# Minibinder mutants against an archaeal FMN reductase-like protein

The target was an archaeal NADPH-dependent FMN reductase-like domain-containing protein.

Target sequence: MKVTVLHGSPRRGKNSDTLTDCVIEGLNKSGSHIIEHFYINDLEISPCQGCLSCKDYPNECNVKDDMQAIYRAYRDSNLIIWASPMYWGYITAQLKLVQDRMEALAWSGFENKTFAVLFTYRHHYQSAANMFKRIAPHFKIDLHILECRTYDPETKRDVPIYELPEKLDEAYRLGVKLSKILK

Starting binder: GRLLITIIHIGSKIIVIIPSEYAGEVKEDEDISVTLLSVDEDSGDVTIEVKVKNEAARDRVVAKMKELAQ

Folding the sequences together gives this model.
Amino acid sequence: MKVTVLHGSPRRGKNSDTLTDCVIEGLNKSGSHIIEHFYINDLEISPCQGCLSCKDYPNECNVKDDMQAIYRAYRDSNLIIWASPMYWGYITAQLKLVQDRMEALAWSGFENKTFAVLFTYRHHYQSAANMFKRIAPHFKIDLHILECRTYDPETKRDVPIYELPEKLDEAYRLGVKLSKILK
Amino acid sequence: GRLLITIIHIGSKIIVIIPSEYAGEVKEDEDISVTLLSVDEDSGDVTIEVKVKNEAARDRVVAKMKELAQ
């Protein structure tokens, strides 16, 4: 299976990366896989310019940067993993840059994928989840959302994701499920 | 057997994690240089740094890894 992982977090090894690692561990229970990781904060990706030149054949973005590697990996992949903490109740600015540049694929190549959307949050995630839920049927995307709250509002303290074994198990089981769907 | 390949894209370089028996499948040329970073004795995987001078060189490396994983 060919997998693209889009890491929205500007920091490595935190809660959203740990959740993603558990999904990948479940994927890797069976089958041969190639997994391409993009840690977006480490890449040069300019904002979409809104020009819509990608609407015309050959449906390519004129802004040439590290996004070209993401376009190729996305087109070749069966599974796209979108991983983000919630910043101000939404995906990170880093991940939003990539999402906006997906306009080039919206005309050809975005459709007929499986998405695993992995959110970690302290307070709210629903605005980001609703955006994915709205676009998925338009593009025939098989959408799977896993959310993990890493904050206890009663104690006002962060809860390290390793103290959430039911969510880690849920992530692992999602990975196993996805490997079966995408044989 | 099963083959698991991990690729991490970092600007002009790629990190490849692959079983040690496949490490030689990444060939150097004018636009590609290869450095062994580490060996994990427990898994038998190697971690390779691959520096690429252009997008065509990056594409050749990734395409080779995809061919192996078929």

All structures and effects on binding described here were computed predictions, and none was measured.

## 1. Leucine 3 to phenylalanine

When the binder took on leucine 3 to phenylalanine, its predicted engagement with the target was impaired. Leu3, in the binder's first strand, hydrogen-bonded through its backbone to the target's Ser32 and His33. Phenylalanine kept those bonds and added packing against Ser32, while the binder's Glu55 and Lys66 came to rest against the target's Gln68 and Asp76, respectively. These gains did not explain the decline, and the starting design remained the template.

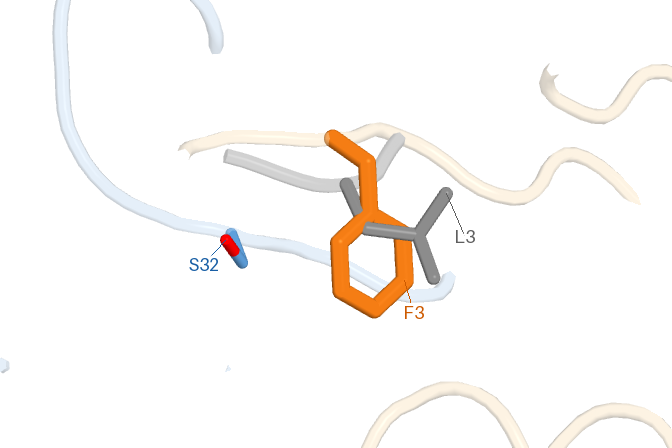
Leucine 3 to phenylalanine beside the target's Ser32, with the old side chain in gray, the new one in orange and target residues in blue. These views use one predicted model apiece and draw its polar contacts as dashes; the text follows the consensus of the predictions, so the two can differ.

## 2. Histidine 9 to arginine

The predicted change in binding for histidine 9 to arginine was a large decrease. Farther along the same strand, His9 hydrogen-bonded to the target's Glu36, paired its backbone with His37 and lay against Phe38. With arginine, the complex could no longer be modelled reliably. A positive charge might seem suited to Glu36, but the long, flexible side chain probably could not replace the fit of a compact ring. His9 stayed.

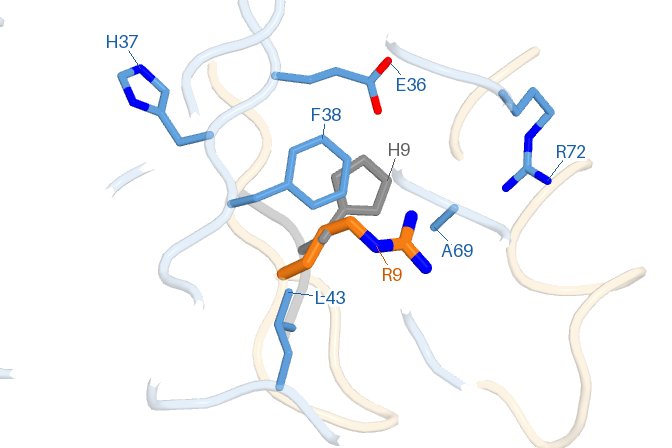
Histidine 9 to arginine, with the target's Glu36, His37, Phe38, Leu43, Ala69 and Arg72.

## 3. Alanine 69 to valine

The binder was modified through alanine 69 to valine, and its predicted affinity rose. Ala69, at the end of the binder's second helix, touched only the target's Ile34. Valine kept that contact and also reached Ser32 and His33. Its extra methyl groups presumably filled space over the target's strand that alanine had left open. This mutant became the template.

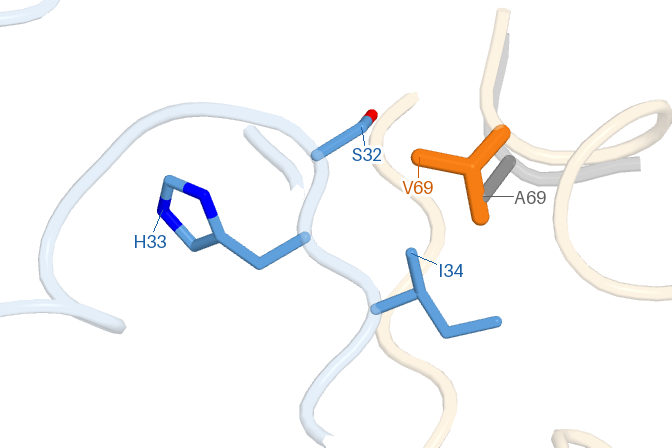
Alanine 69 to valine, with the target's Ser32, His33 and Ile34.

## 4. Leucine 4 to methionine

Carrying leucine 4 to methionine, the binder formed a modelled interaction about as strong as the template's. Leu4, in the first strand, rested against the target's Asn28, Ser32 and His33. Methionine gave up Ser32 and reached Ile35 instead. The two nonpolar side chains are similar in size and apparently covered this patch equally well. The template kept leucine.

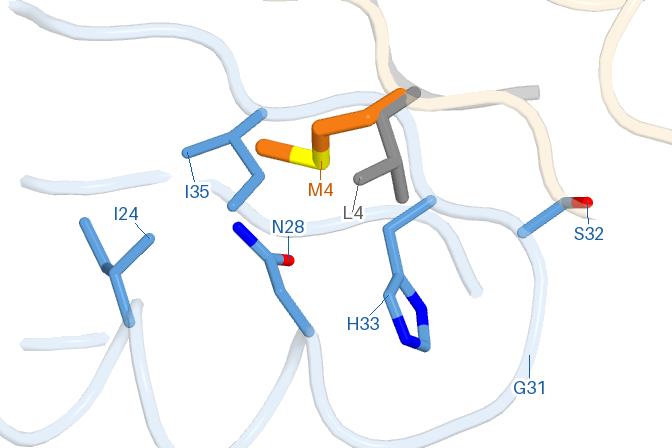
Leucine 4 to methionine, with the target's Ile24, Asn28, Gly31, Ser32, His33 and Ile35.

## 5. Lysine 66 to glutamate

With lysine 66 to glutamate, the binder's expected engagement with the target was essentially preserved. Lys66, on the second helix, lay against the target's Lys2 and Ile34 and formed salt bridges with Glu36 and Asp76. Glutamate kept the packing and bridged to Lys2 and Arg72 instead, at the price of sitting near the like charges of Glu36 and Asp76. Because this patch carried both signs of charge, the gains and losses may have cancelled. Lysine was retained.

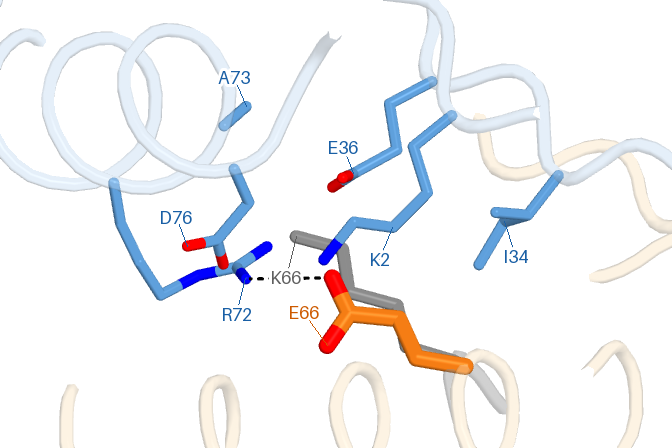
Lysine 66 to glutamate, with the target's Lys2, Ile34, Glu36, Arg72, Ala73 and Asp76.

## 6. Valine 69 to asparagine

For valine 69 to asparagine, the computed change in binding was a decrease. Asparagine touched the same target residues as valine, Ser32, His33 and Ile34, so the difference probably lay in chemistry. A polar amide is costly to remove from water, and this one gained no hydrogen bond to the target in return. Together with the alanine result, this suggested that the site rewarded nonpolar bulk. Val69 stayed.

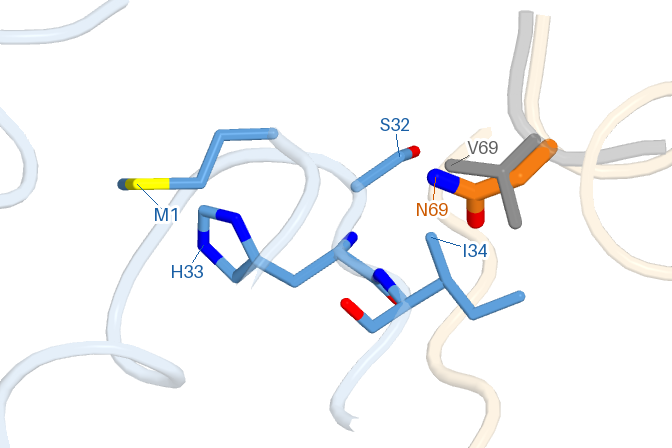
Valine 69 to asparagine, with the target's Met1, Ser32, His33 and Ile34.

## 7. Lysine 66 to valine

The next mutation was lysine 66 to valine, and predicted affinity held roughly steady. Valine still touched the target's Lys2 but lost Ile34 and the salt bridges to Glu36 and Asp76. The binder's Val69 also slipped off Ile34. Since positive, negative and neutral side chains all fared alike at position 66, its salt bridges probably contributed little overall, as is common for charges exposed to water. The template was unchanged.

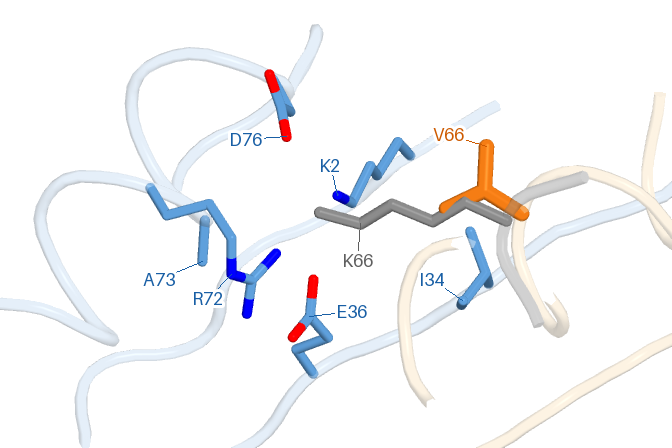
Lysine 66 to valine, with the target's Lys2, Ile34, Glu36, Arg72, Ala73 and Asp76.

## 8. Valine 62 to serine

Carrying valine 62 to serine, the binder was predicted to interact far more weakly than the template. Val62, on the second helix, only grazed the target's Glu36, whereas serine made a hydrogen bond to Arg72. The contacts therefore did not account for the loss. Valine may have helped seat the helix against the binder's own strands, a job poorly suited to a small polar residue. The mutation was dropped.

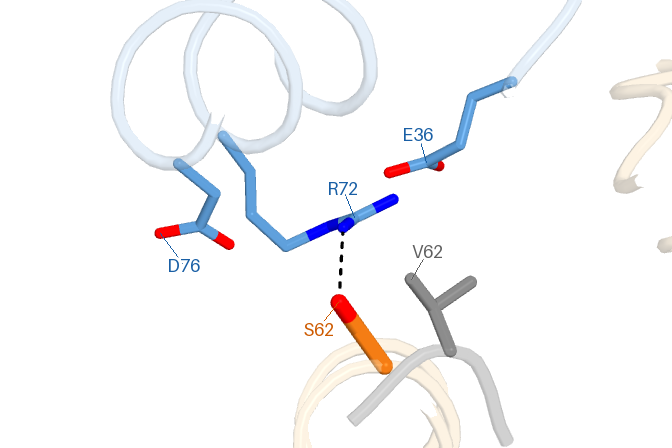
Valine 62 to serine, with the target's Glu36, Arg72 and Asp76.

## 9. Isoleucine 5 to tyrosine

When the binder took on isoleucine 5 to tyrosine, its predicted engagement was severely impaired. Ile5 lay within the pairing between the binder's first strand and the target's strand, making backbone hydrogen bonds to His33 and Ile35 while its side chain met Ile34. The mutant yielded no trustworthy placement on the target. The large ring may not have fitted where the backbones had to approach so closely. Isoleucine was kept.

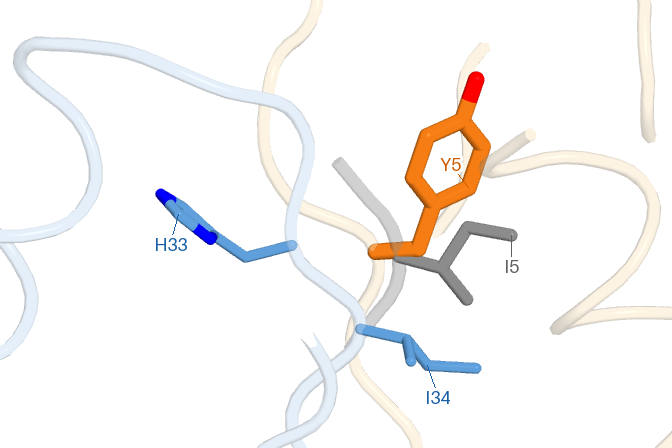
Isoleucine 5 to tyrosine, with the target's His33 and Ile34.

## 10. Isoleucine 5 to leucine

The modelled change in binding for isoleucine 5 to leucine was a decrease. Leucine kept the packing on the target's Ile34 and the backbone bond to Ile35, but lost the bond to His33.

The start of the binder also rearranged. Leu3 lost its bonds to the target's Ser32 and His33, and Arg2 lost its bond to Asn28. In their place, the binder's Gly1 paired with Asn28, and Arg2 with Gly31 and His33. Isoleucine branches at its beta carbon, which favors an extended strand, and both leucine and tyrosine lack that feature. Shape thus seemed to matter here as well as hydrophobicity, and Ile5 stayed.

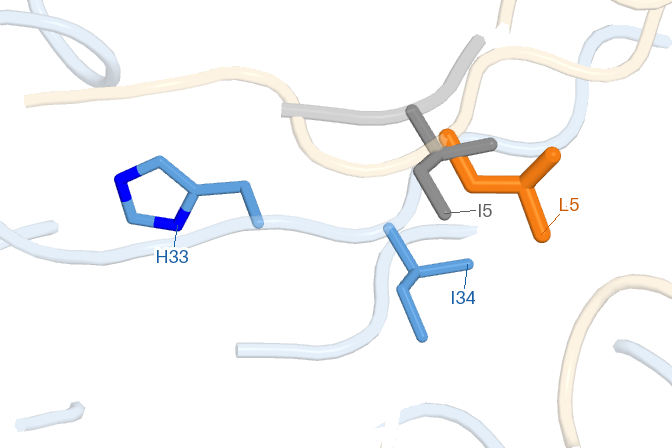
Isoleucine 5 to leucine, with the target's His33 and Ile34.

## 11. Glycine 11 to threonine

The binder was altered through glycine 11 to threonine, and its computed affinity rose. Gly11, in the loop after the first strand, made only glancing contact with the target's Leu43 and Asp66. Threonine packed against the target's Glu44 and Asp66 and hydrogen-bonded to the latter. A small side chain with a hydroxyl plausibly suited this acidic patch, and replacing glycine may also have steadied the loop. This mutant, which also carried Val69, became the template.

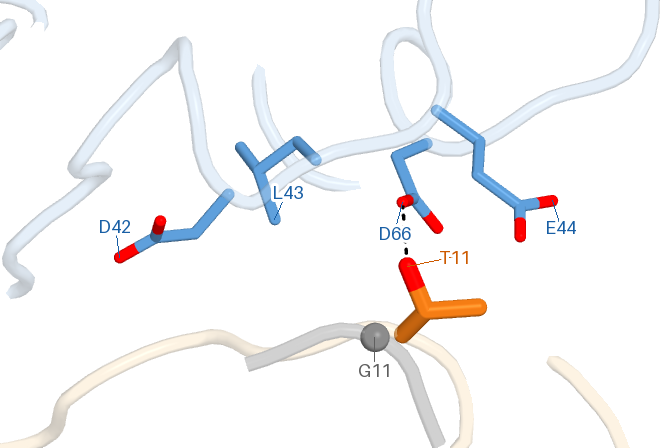
Glycine 11 to threonine, with the target's Asp42, Leu43, Glu44 and Asp66.

## 12. Isoleucine 10 to proline

Carrying isoleucine 10 to proline, the binder formed a far weaker modelled interaction than the template did. Ile10, at the end of the first strand, just brushed the target's Leu43, while proline packed against both Asp42 and Leu43.

Elsewhere, however, the binder's Thr11 lost its hydrogen bond to the target's Asp66, Ile7 left Ile34, and Asp59 no longer rested against Arg72. The binder's Arg58 also came near that positively charged target residue. Proline restricts the backbone and has no amide hydrogen to donate, so it probably distorted the strand and shifted the surrounding interface. It was not carried forward.

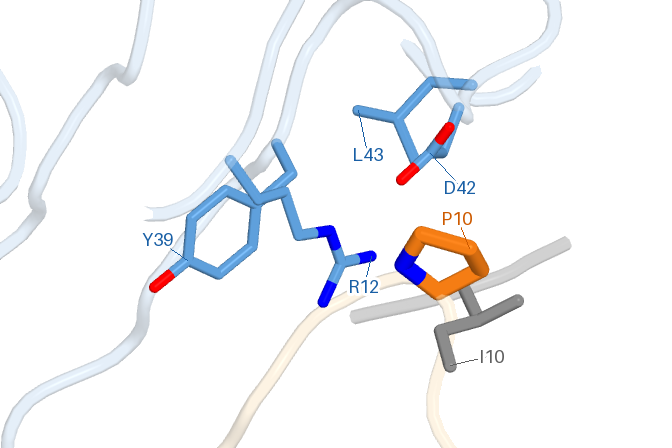
Isoleucine 10 to proline, with the target's Arg12, Tyr39, Asp42 and Leu43.

## 13. Leucine 3 to serine

With leucine 3 to serine, the binder's expected engagement with the target was impaired. Serine kept the backbone bonds to the target's Ser32 and His33. The binder's Arg2 lost a hydrogen bond to the backbone of the target's Gly31, while Leu4 gained packing on Ile35 and Lys66 on Asp76. These mixed shifts offered no clear cause. Since both a larger aromatic and a smaller polar residue fared worse, leucine may have best supported this end of the strand. It was retained.

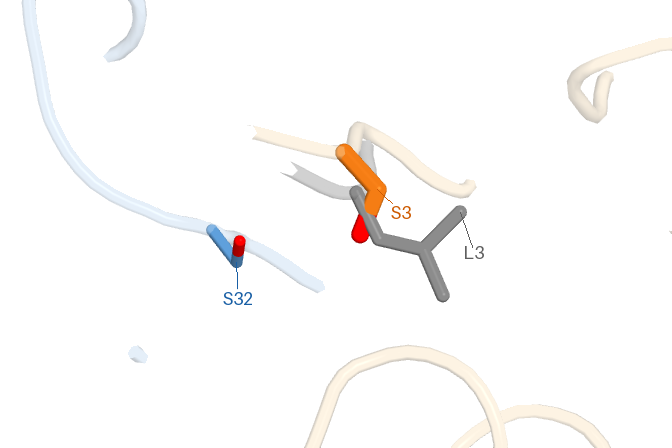
Leucine 3 to serine, with the target's Ser32.

## 14. Isoleucine 7 to alanine

For isoleucine 7 to alanine, the prediction was little or no change in binding. Ile7, midway along the first strand, paired its backbone with the target's Ile35 and His37 and lay against Ile34 and Glu36. Alanine kept all of this except the contact with Ile34. The binder's Met65 now reached that residue and His9 packed against Glu36, which may have compensated for the smaller side chain. The template kept isoleucine.

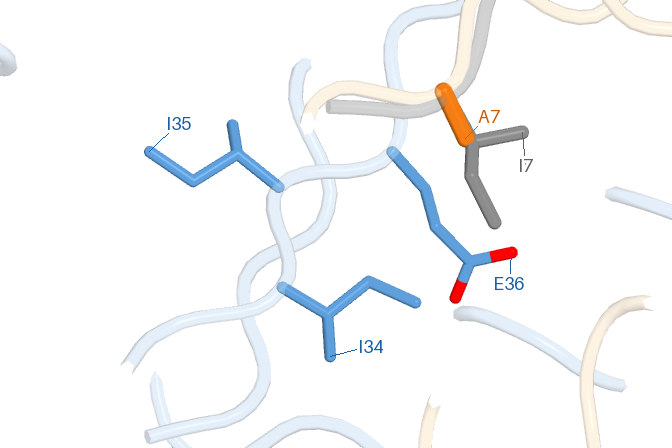
Isoleucine 7 to alanine, with the target's Ile34, Ile35 and Glu36.

## 15. Isoleucine 7 to leucine

The binder was modified through isoleucine 7 to leucine, and its predicted affinity stayed about level. Leucine reproduced both the packing on the target's Ile34 and Glu36 and the backbone bonds to Ile35 and His37. The same swap had been costly at position 5, but position 7 appeared to contribute mainly through its backbone, consistent with its tolerance of alanine. The template was unchanged.

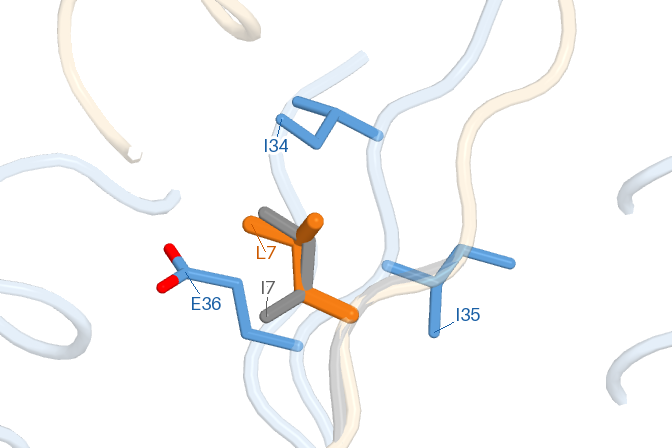
Isoleucine 7 to leucine, with the target's Ile34, Ile35 and Glu36.

## The best design and what the predictions favored

The best design combined alanine 69 to valine with glycine 11 to threonine. It was predicted to bind far better than the starting design, and its interface was modelled with confidence.

Final binder: GRLLITIIHITSKIIVIIPSEYAGEVKEDEDISVTLLSVDEDSGDVTIEVKVKNEAARDRVVAKMKELVQ

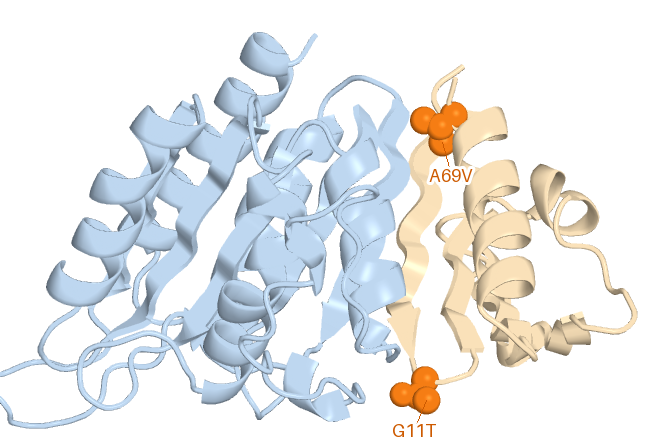
The final complex, with the target in pale blue, the binder in pale orange and the side chains that differ from the start as orange spheres.

The predictions favored a binder that paired its first strand with the target's Ser32 to His37, through the backbones of binder positions 3, 5, 7 and 9. Among the residues tried, they preferred leucine at 3, beta-branched isoleucine at 5 and histidine at 9, where it met the target's Glu36 and Phe38. The improvements came from modestly larger side chains at either end of this pairing: nonpolar valine at 69 over the target's Ser32 to Ile34, and hydrogen-bonding threonine at 11 beside the target's Asp66.

Binder positions 4 and 7 accepted the other nonpolar residues tried, and position 66 was indifferent to charge. The predictions most strongly disfavored tyrosine at 5, arginine at 9, proline at 10 and serine at 62, and they also went against polar asparagine at 69. At positions 10 and 62, which scarcely touched the target, they favored keeping isoleucine and valine, probably to preserve the binder's own shape, even though the replacements made new contacts.